Reading the interface of a minibinder with a bacterial DNA-binding protein

A tryptophan, the only one in the site, sits on a helix of the target, a bacterial DNA-binding protein. A 73-residue minibinder lies across this helix and the neighboring strands and loops. Everything said here about structure and binding comes from computer prediction, not measurement.

Target sequence: MFTASDIIHSHTRANLLEDGDLVDVSALAREAGFKMPVAVTRAVWADCVAWSQDDTKRKHVPQDEQGRLWDVLFMARNFAARGGDANRVPFALHRVPREGRGHQARIVTLHMHIGPGDDAEPVITIMQPTED

Starting binder: MSEEFRELFDELERLLRRYRHLVPDFTLTFLNFMFAIFSARRDDDFDEDDFVRRLKIFIRFFRRKIKEKLEKR

The predicted pose of the binder on its target:
């Protein structure tokens, strides 16, 4: 039985991280120059980061997940300085898509959202433009 | 472009030429960095000191990944 309390707590950042709807990437983000916690959505991970040996065979292009993640974080940080006071900053990067027939790098636009975490601390979420 | 920026950029090119096979995504990483520079210059928003800092961060990360790959052999 769901209670009102269960509904409220199911939308916390901690719960999203526990459920895998967000993936914590703060360790590599600090290396890329971020000073606050960073997570990516499951959709961003699947499109821009995830890469298997089967993907390498199918696409004939070897990739490295940590390198793909670093590209996302590095480009987010490079565009963050240009966003001014906005709490949702678009940025772009080239990545090899996992989907489709092509194996060439293609540009994608992502959004970086800066907002309060569960304890009101500033946190960053990297998401697709259609996500909220 | 400052001499420091040019020297760091040359260092990155040398690392890519020698080690890109160990870190296959990093050629694309270099493309992305060039895209960021081009975009900033096109929009009259280029801050060379910031890109020097970014380049140092990238080279440090690249060297760490190379070291990790060589030590696993």
């Amino acid at each position: 039985m769901f209670t009102a309390s269960d509904i409220i707590h199911s939308h916390t950042r901690a719960n999203l991280l526990e459920d895998g709807d967000l993936v914590d990437v703060s360790a590599l983000a600090r290396e890329a120059g971020f000073k606050m916690p960073v997570a990516v959505t499951r959709a961003v991970w699947a499109d821009c980061v995830a890469w298997s040996q089967d993907d390498t065979k199918r696409k004939h292009v070897p990739q490295d997940e940590q390198g793909r993640l670093w590209d996302v974080l590095f480009m987010a940080r490079n565009f963050a300085a240009r966003g001014g006071d906005a709490n949702r900053v678009p940025f772009a990067l080239h990545r090899v898509p996992r989907e489709g027939r092509g194996h060439q790098a293609r540009i994608v636009t992502l959004h970086m959202h800066i907002g309060p975490g569960d304890d009101a601390e500033p946190v960053i979420t990297i998401m697709q433009p259609t996500e909220d | 472009m400052s001499e420091e920026f040019r020297e760091l950029f040359d260092e990155l090119e040398r690392l890519l030429r020698r080690y890109r096979h160990l870190v296959p995504d990093f050629t694309l990483t270099f493309l992305n960095f060039m895209f960021a520079i081009f975009s900033a210059r096109r929009d009259d928003d280029f801050d060379e000191d910031d890109f020097v800092r970014r380049l140092k961060i990238f080279i440090r990360f690249f060297r760490r990944k190379i070291k990790e790959k060589l030590e696993k052999r």

The binder engages the target mainly through its second and third helices. Each step mutates the parent sequence, the best design up to that point, and is compared with it.

1. Is the target predicted to be held more firmly with valine in place of the binder's Asn32, valine in place of Phe61 and arginine in place of Lys65? No, far less firmly. No reliable pose emerges, so the new contacts are unknown. Valine cannot reproduce Asn32's hydrogen bonds to target His94, but any of the three mutations could be responsible.

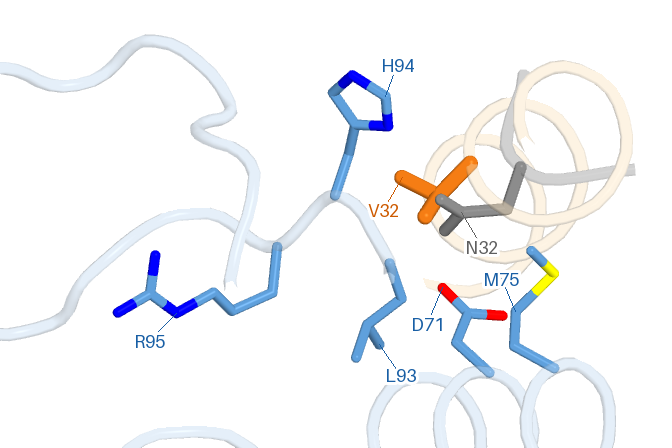
Valine in place of Asn32, overlaid on the parent's pose near target Asp71, Met75 and His94, with the old side chain gray, the new one orange and target residues blue. In every panel, a dashed line is a polar contact in that particular model; the description keeps to bonds found in a majority of the models.

2. What is your verdict on isoleucine in place of Ala36, in the binder's second helix: a predicted help, a hindrance or neither? A large hindrance. Isoleucine keeps alanine's contacts with target Met75 and Asn78 and adds Phe74, but binder Ser39 loses its hydrogen bond to target Arg82. Branching so near the backbone may wedge the helices apart.

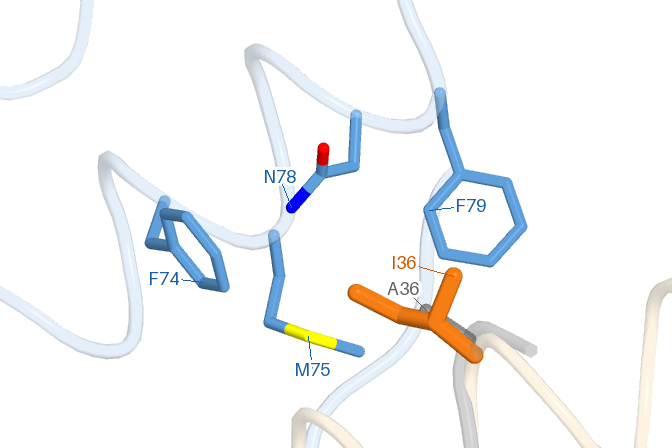
Isoleucine in place of Ala36, beside target Phe74, Met75 and Asn78.

3. How does leucine in place of Phe61, in the binder's third helix, change predicted binding? It erodes it sharply. Phenylalanine rests against target Leu28, Gln66 and Trp70. Leucine keeps only Trp70 and picks up Glu31, while binder Ile57 leaves target Ala32. A flat ring probably suits the tryptophan better than a branched chain does.

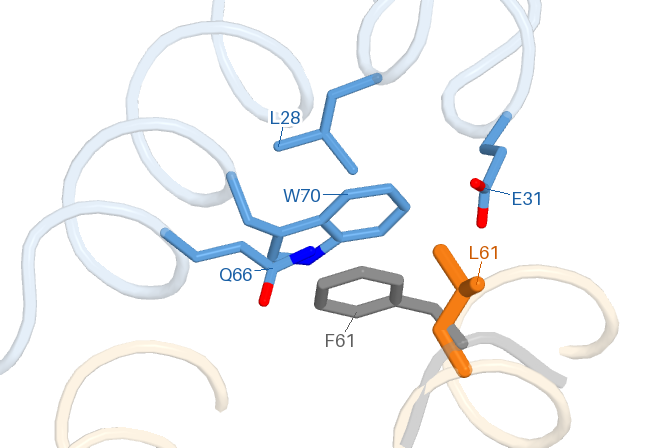
Leucine in place of Phe61, with target Leu28, Glu31, Gln66 and Trp70.

4. Does the binder's modelled grip tighten with histidine in place of Phe35, tryptophan in place of Phe58 and histidine in place of Arg64? No, it loosens greatly. His35 only grazes the patch of target Met75, Ala92, His94 and Ile107 that phenylalanine covers, and His64 gives up the salt bridge to target Glu31. Trp58 adds target Trp70 to its Phe74 contact, but the individual effects cannot be separated.

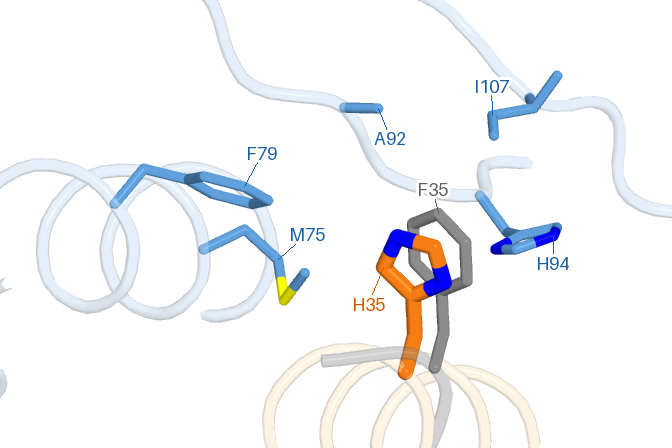
Histidine in place of Phe35, facing target Met75, Ala92, His94 and Ile107.

5. Would you expect help, hindrance or neither from phenylalanine in place of the binder's Pro24, glutamate in place of Leu31 and asparagine in place of Asp45? A hindrance, by prediction. Phe24 keeps target Pro62 but loses Gln63, Glu31 abandons leucine's contact with target His94, and uncharged Asn45 cannot form a salt bridge with target Arg82. These losses may share the cost.

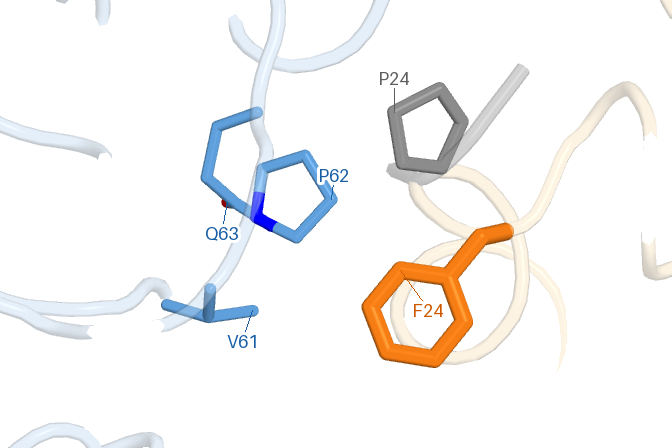
Phenylalanine in place of Pro24, near target Val61, Pro62 and Gln63.

6. What does aspartate in place of the binder's Lys65 do to predicted binding? It weakens it greatly. From the third helix, lysine forms a salt bridge with target Asp64 and a hydrogen bond with Gln66. Aspartate makes neither and is probably repelled by Asp64, although binder Lys69 takes over the bridge.

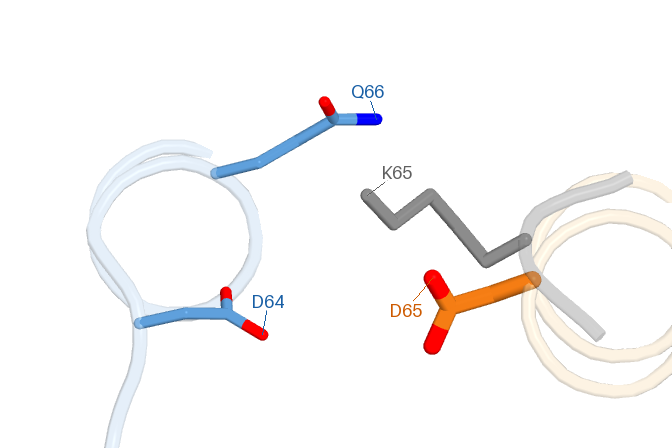
Aspartate in place of Lys65, with target Asp64 and Gln66.

7. Is firmer binding predicted with isoleucine in place of the binder's Leu28, tyrosine in place of Asn32 and histidine in place of Arg64? No, much weaker binding. The variant finds no dependable pose. Tyrosine may be too bulky for asparagine's niche by target Met75 and His94, though the other two mutations also alter interface residues.

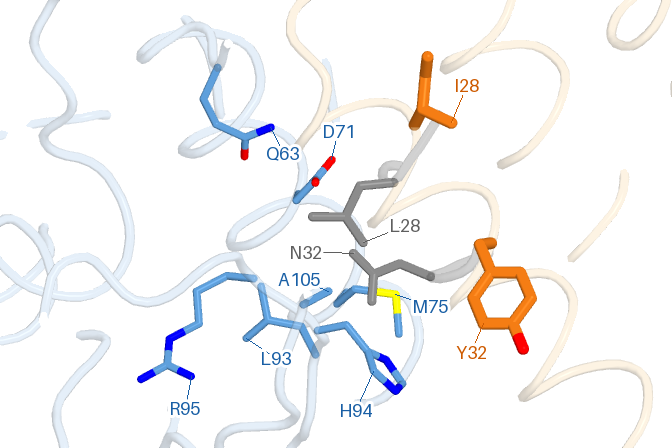
Tyrosine in place of Asn32 and isoleucine in place of Leu28, overlaid on the parent's pose near target Met75, His94 and Ala105.

8. How would you judge glycine in place of the binder's Pro24, glutamine in place of Asp25 and lysine in place of Arg64? As a hindrance to modelled binding. Gln25 hydrogen-bonds to target Asp71, removing a meeting of like charges, and Lys64 keeps the bridge to target Glu31. However, glycine has little hold on target Pro62 and Gln63, and distant binder Ser39 and Asp45 both release target Arg82, perhaps outweighing the gain.

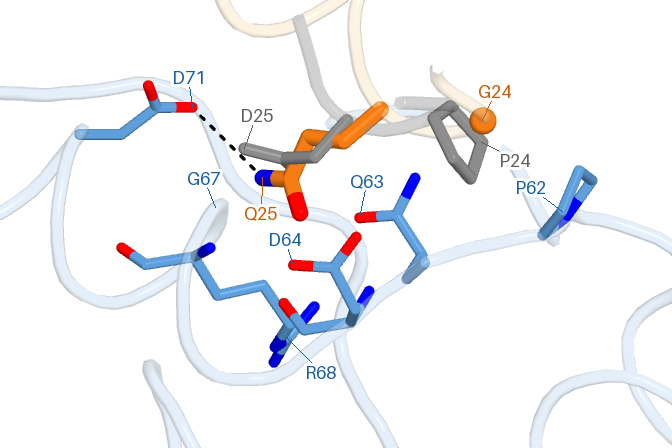
Glutamine in place of Asp25 and glycine in place of Pro24, by target Pro62, Gln63 and Asp71.

9. How does predicted binding respond to valine in place of the binder's Phe26, valine in place of Leu28 and isoleucine in place of Arg54? It declines. Position 26 stays off the target. Shorter Val28 keeps target Ala105 but loses His94 and Arg95, while Ile54 trades target Arg77 for Phe79. Lost reach at either position could be the cause.

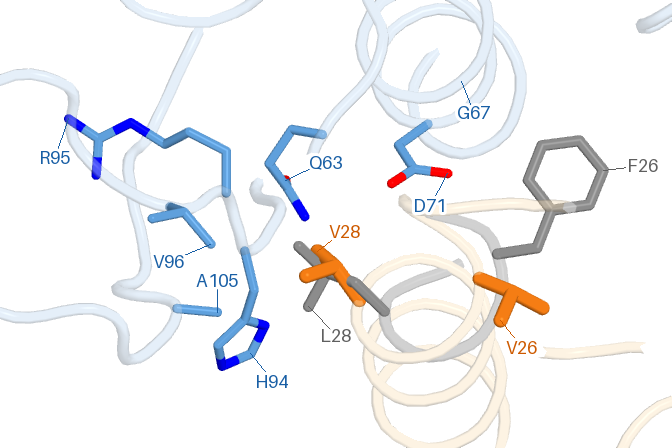
Valine in place of both Leu28 and Phe26, with target His94, Arg95 and Ala105.

10. Does histidine in place of the binder's Phe61 leave the target more firmly bound in the model? Yes, more firmly, and this becomes the parent sequence. Histidine touches only target Trp70, and binder Ile57 gains target Phe74, while several contacts along the second helix lapse. The contacts alone do not explain the gain. Unlike leucine, histidine keeps a flat ring, and its polarity may suit the nearby target Glu31 and Gln66.

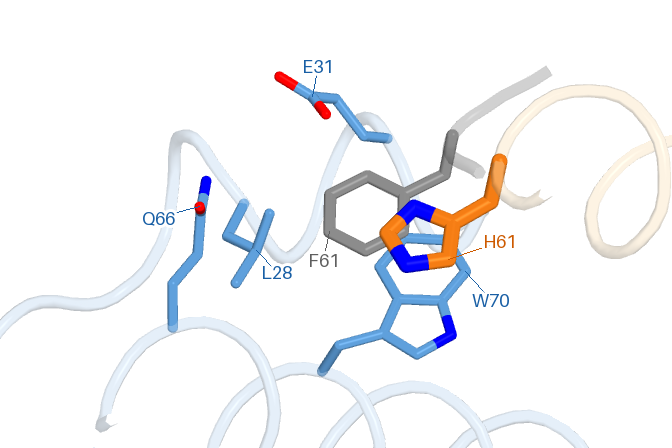
Histidine in place of Phe61, among target Glu31, Gln66 and Trp70.

11. Is leucine in place of the binder's Phe35 a help, a hindrance or neither? A large hindrance to predicted binding. Phenylalanine spans Ala92, His94 and Ile107 on the target's strands, whereas leucine touches Met75 and Ala92. Binder Asn32 also loses a hydrogen bond to target His94. Leucine seems to lack the reach to cover this surface.

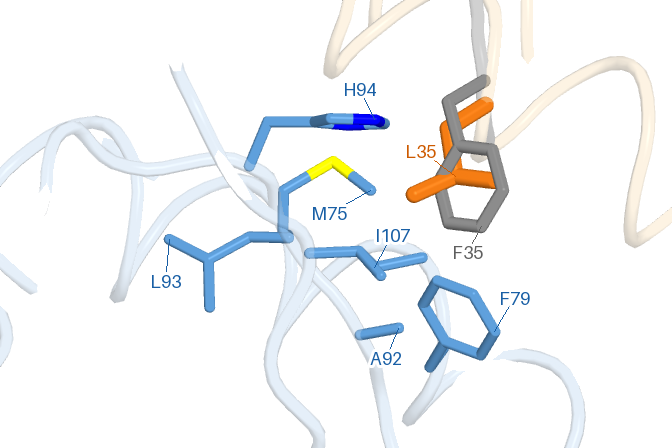
Leucine in place of Phe35, with target Met75, Ala92, His94 and Ile107.

12. What happens to modelled binding with lysine in place of the binder's Asn32, methionine in place of Ala36 and glutamine in place of Asp45? It falls steeply, and the binder cannot be placed with any certainty. As in steps 1 and 7, replacing Asn32 coincides with losing the pose. Its hydrogen bonds to target His94 probably matter, though it is never mutated alone.

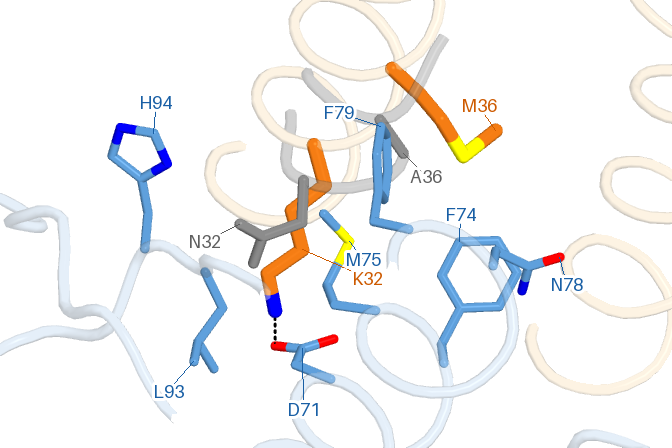
Lysine in place of Asn32 and methionine in place of Ala36, near target Met75, Asn78 and His94.

13. Is the predicted hold stronger with alanine in place of the binder's Asp50? No, far weaker. In the current parent, this third-helix aspartate forms a salt bridge with target Arg77. Alanine makes no lasting contact, and binder Asp45 also lets go of target Arg82. This edge of the site appears to need a side chain that reaches Arg77.

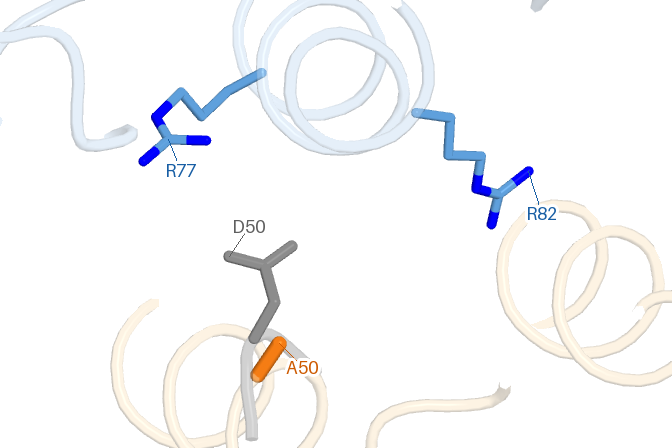
Alanine in place of Asp50, with target Arg77 and Arg82.

14. What is your verdict on arginine in place of the binder's Phe35, tyrosine in place of Ala36 and tryptophan in place of Asp50? Neither help nor hindrance in the prediction, so the parent stays. Arg35 retains only target His94. Tyr36 adds target Phe79 and a hydrogen bond to the Asn78 backbone, and Trp50 lies against target Arg77 and Ala81. Gains may offset losses, and position 36 evidently can hold a large residue in this setting.

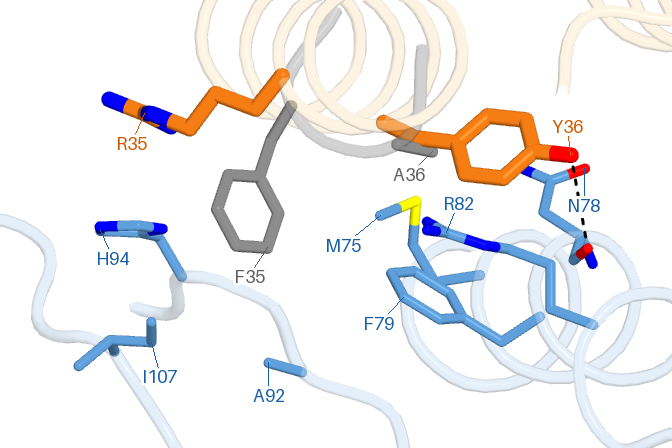
Tyrosine in place of Ala36 and arginine in place of Phe35, with target Asn78, Phe79 and His94.

15. How is predicted binding changed by leucine in place of the binder's Asp45, phenylalanine in place of Asp50 and arginine in place of Lys67? It improves, and all three are carried forward. Salt bridges give way to packing, with loop residue Leu45 against target Arg82 and Phe50 against target Arg77 and Asn78. Position 67 remains off the interface. Arginine's carbon chain and flat charged tip can accept such partners, which may explain the shared gain.

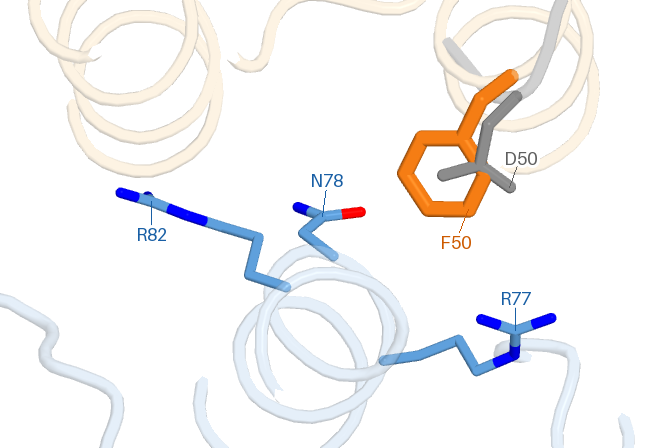
Phenylalanine in place of Asp50, by target Arg77, Asn78 and Arg82.

16. Does the model bind more firmly with tyrosine in place of the binder's Leu28, histidine in place of Thr29 and valine in place of Ser39? Yes, and all three enter the parent sequence. Tyr28 keeps target Ala105 and exchanges His94 for Val61 and Val96. His29 preserves the hydrogen bond to target Asp71 and adds Gly67 and Trp70. Val39 swaps a hydrogen bond with target Arg82 for contact with Phe79, and binder Asn32 gains a bond to Asp71. Together they plausibly cover more nonpolar surface.

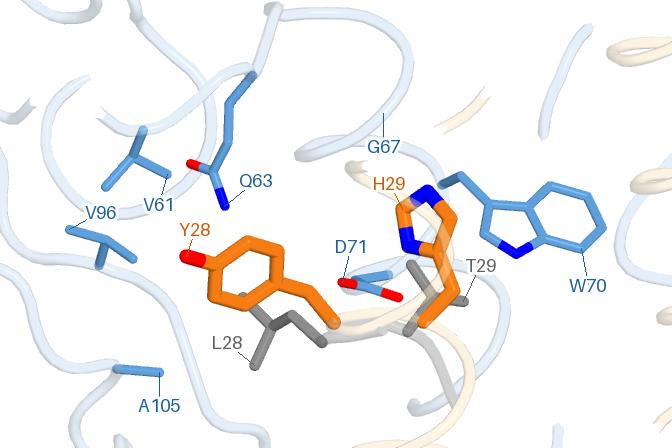
Tyrosine in place of Leu28 and histidine in place of Thr29, with target Val61, Trp70, Asp71 and Val96.

17. Does asparagine in place of the binder's Arg54 help, hinder or do neither? It greatly hinders predicted binding. Despite the like charge of target Arg77, arginine reaches from the third helix to hydrogen-bond with the backbone of target Ala32 and Phe74. Asparagine keeps the Phe74 contact and a bond to target Asn78, but is probably too short for those backbone bonds. Binder Phe58 also loses target Phe74.

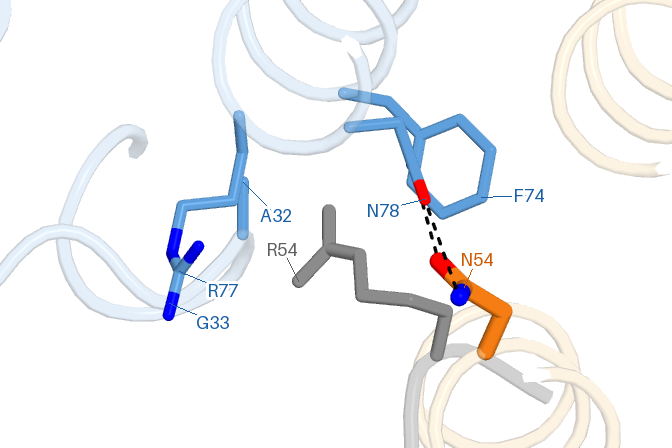
Asparagine in place of Arg54, with target Ala32, Phe74, Arg77 and Asn78.

18. What is the predicted effect of valine in place of the binder's Ala40, glutamine in place of Arg54 and methionine in place of Ile57? Binding erodes. Val40 meets target Phe79 and Arg82, and Met57 adds target Trp70, but Gln54 merely brushes target Phe74 and Asn78. Binder Asp43 also loses its bridge to Arg82. Given step 17, losing arginine is a likely contributor.

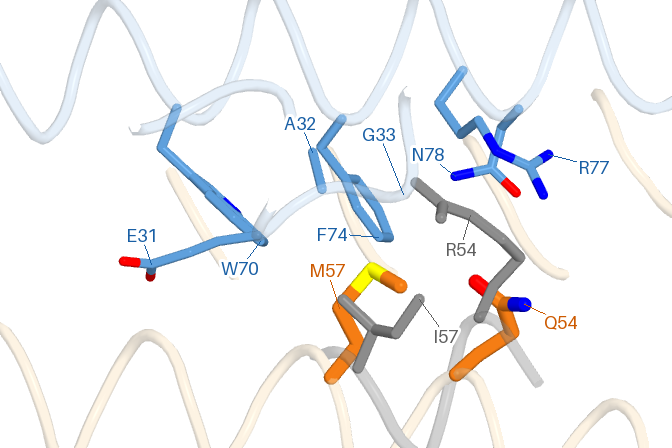
Methionine in place of Ile57 and glutamine in place of Arg54, near target Ala32, Trp70 and Phe74.

19. Is a firmer hold predicted with arginine in place of the binder's Lys65? No, it is about as firm, and the parent stays. Lysine's hydrogen bond to target Gln66 gives way to a faint touch on Gly67. Considering step 6, avoiding negative charge here may matter more than that bond.

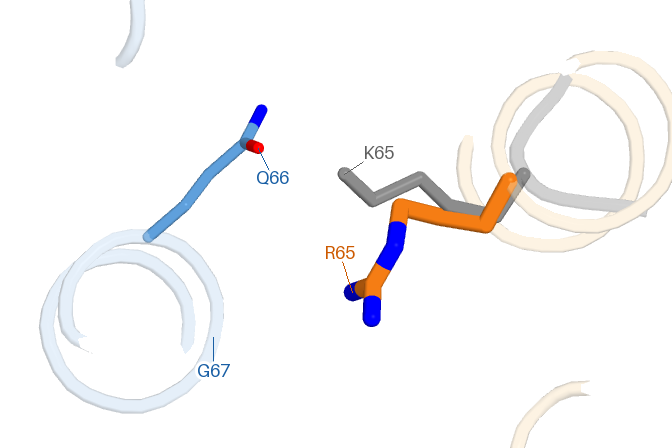
Arginine in place of Lys65, beside target Gln66 and Gly67.

The best design comes from step 16 and is predicted to bind far better than the start. It carries the new residues Tyr28, His29, Val39, Leu45, Phe50, His61 and Arg67.

Final binder: MSEEFRELFDELERLLRRYRHLVPDFTYHFLNFMFAIFVARRDDLFDEDFFVRRLKIFIRHFRRKIREKLEKR

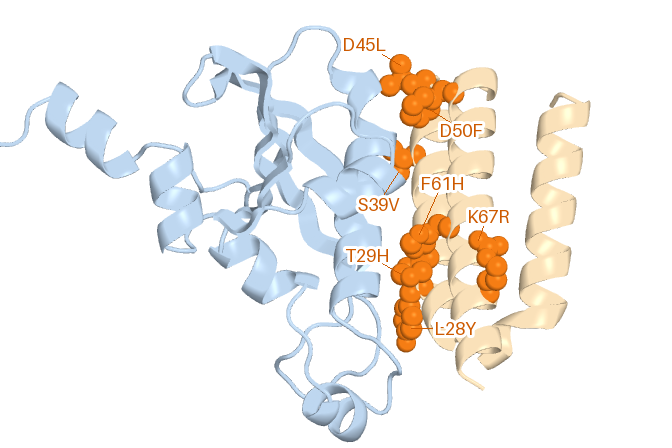
The whole final complex, with the target pale blue, the binder pale orange and side chains that differ from the start as orange spheres.

At the core, the predictions favor binder Asn32 hydrogen-bonding to target Asp71 and His94, binder Phe35 covering the target's strands, and the long Arg54 reaching the target's backbone. Binder Phe33, Ile57 and Phe58 surround target Phe74. Against target Trp70, position 61 does best with a small polar ring.

Around the rim, the predictions favor binder Tyr28 by the target's valines, His29 by target Asp71, Val39 by target Phe79, and Leu45 and Phe50 along the target's arginines, although these are supported only in groups. Binder position 65 accepts lysine or arginine. The predictions argue against leucine at binder position 35 or 61, isoleucine at 36, alanine at 50, shorter side chains at 54 and aspartate at 65, and less directly against replacing Asn32.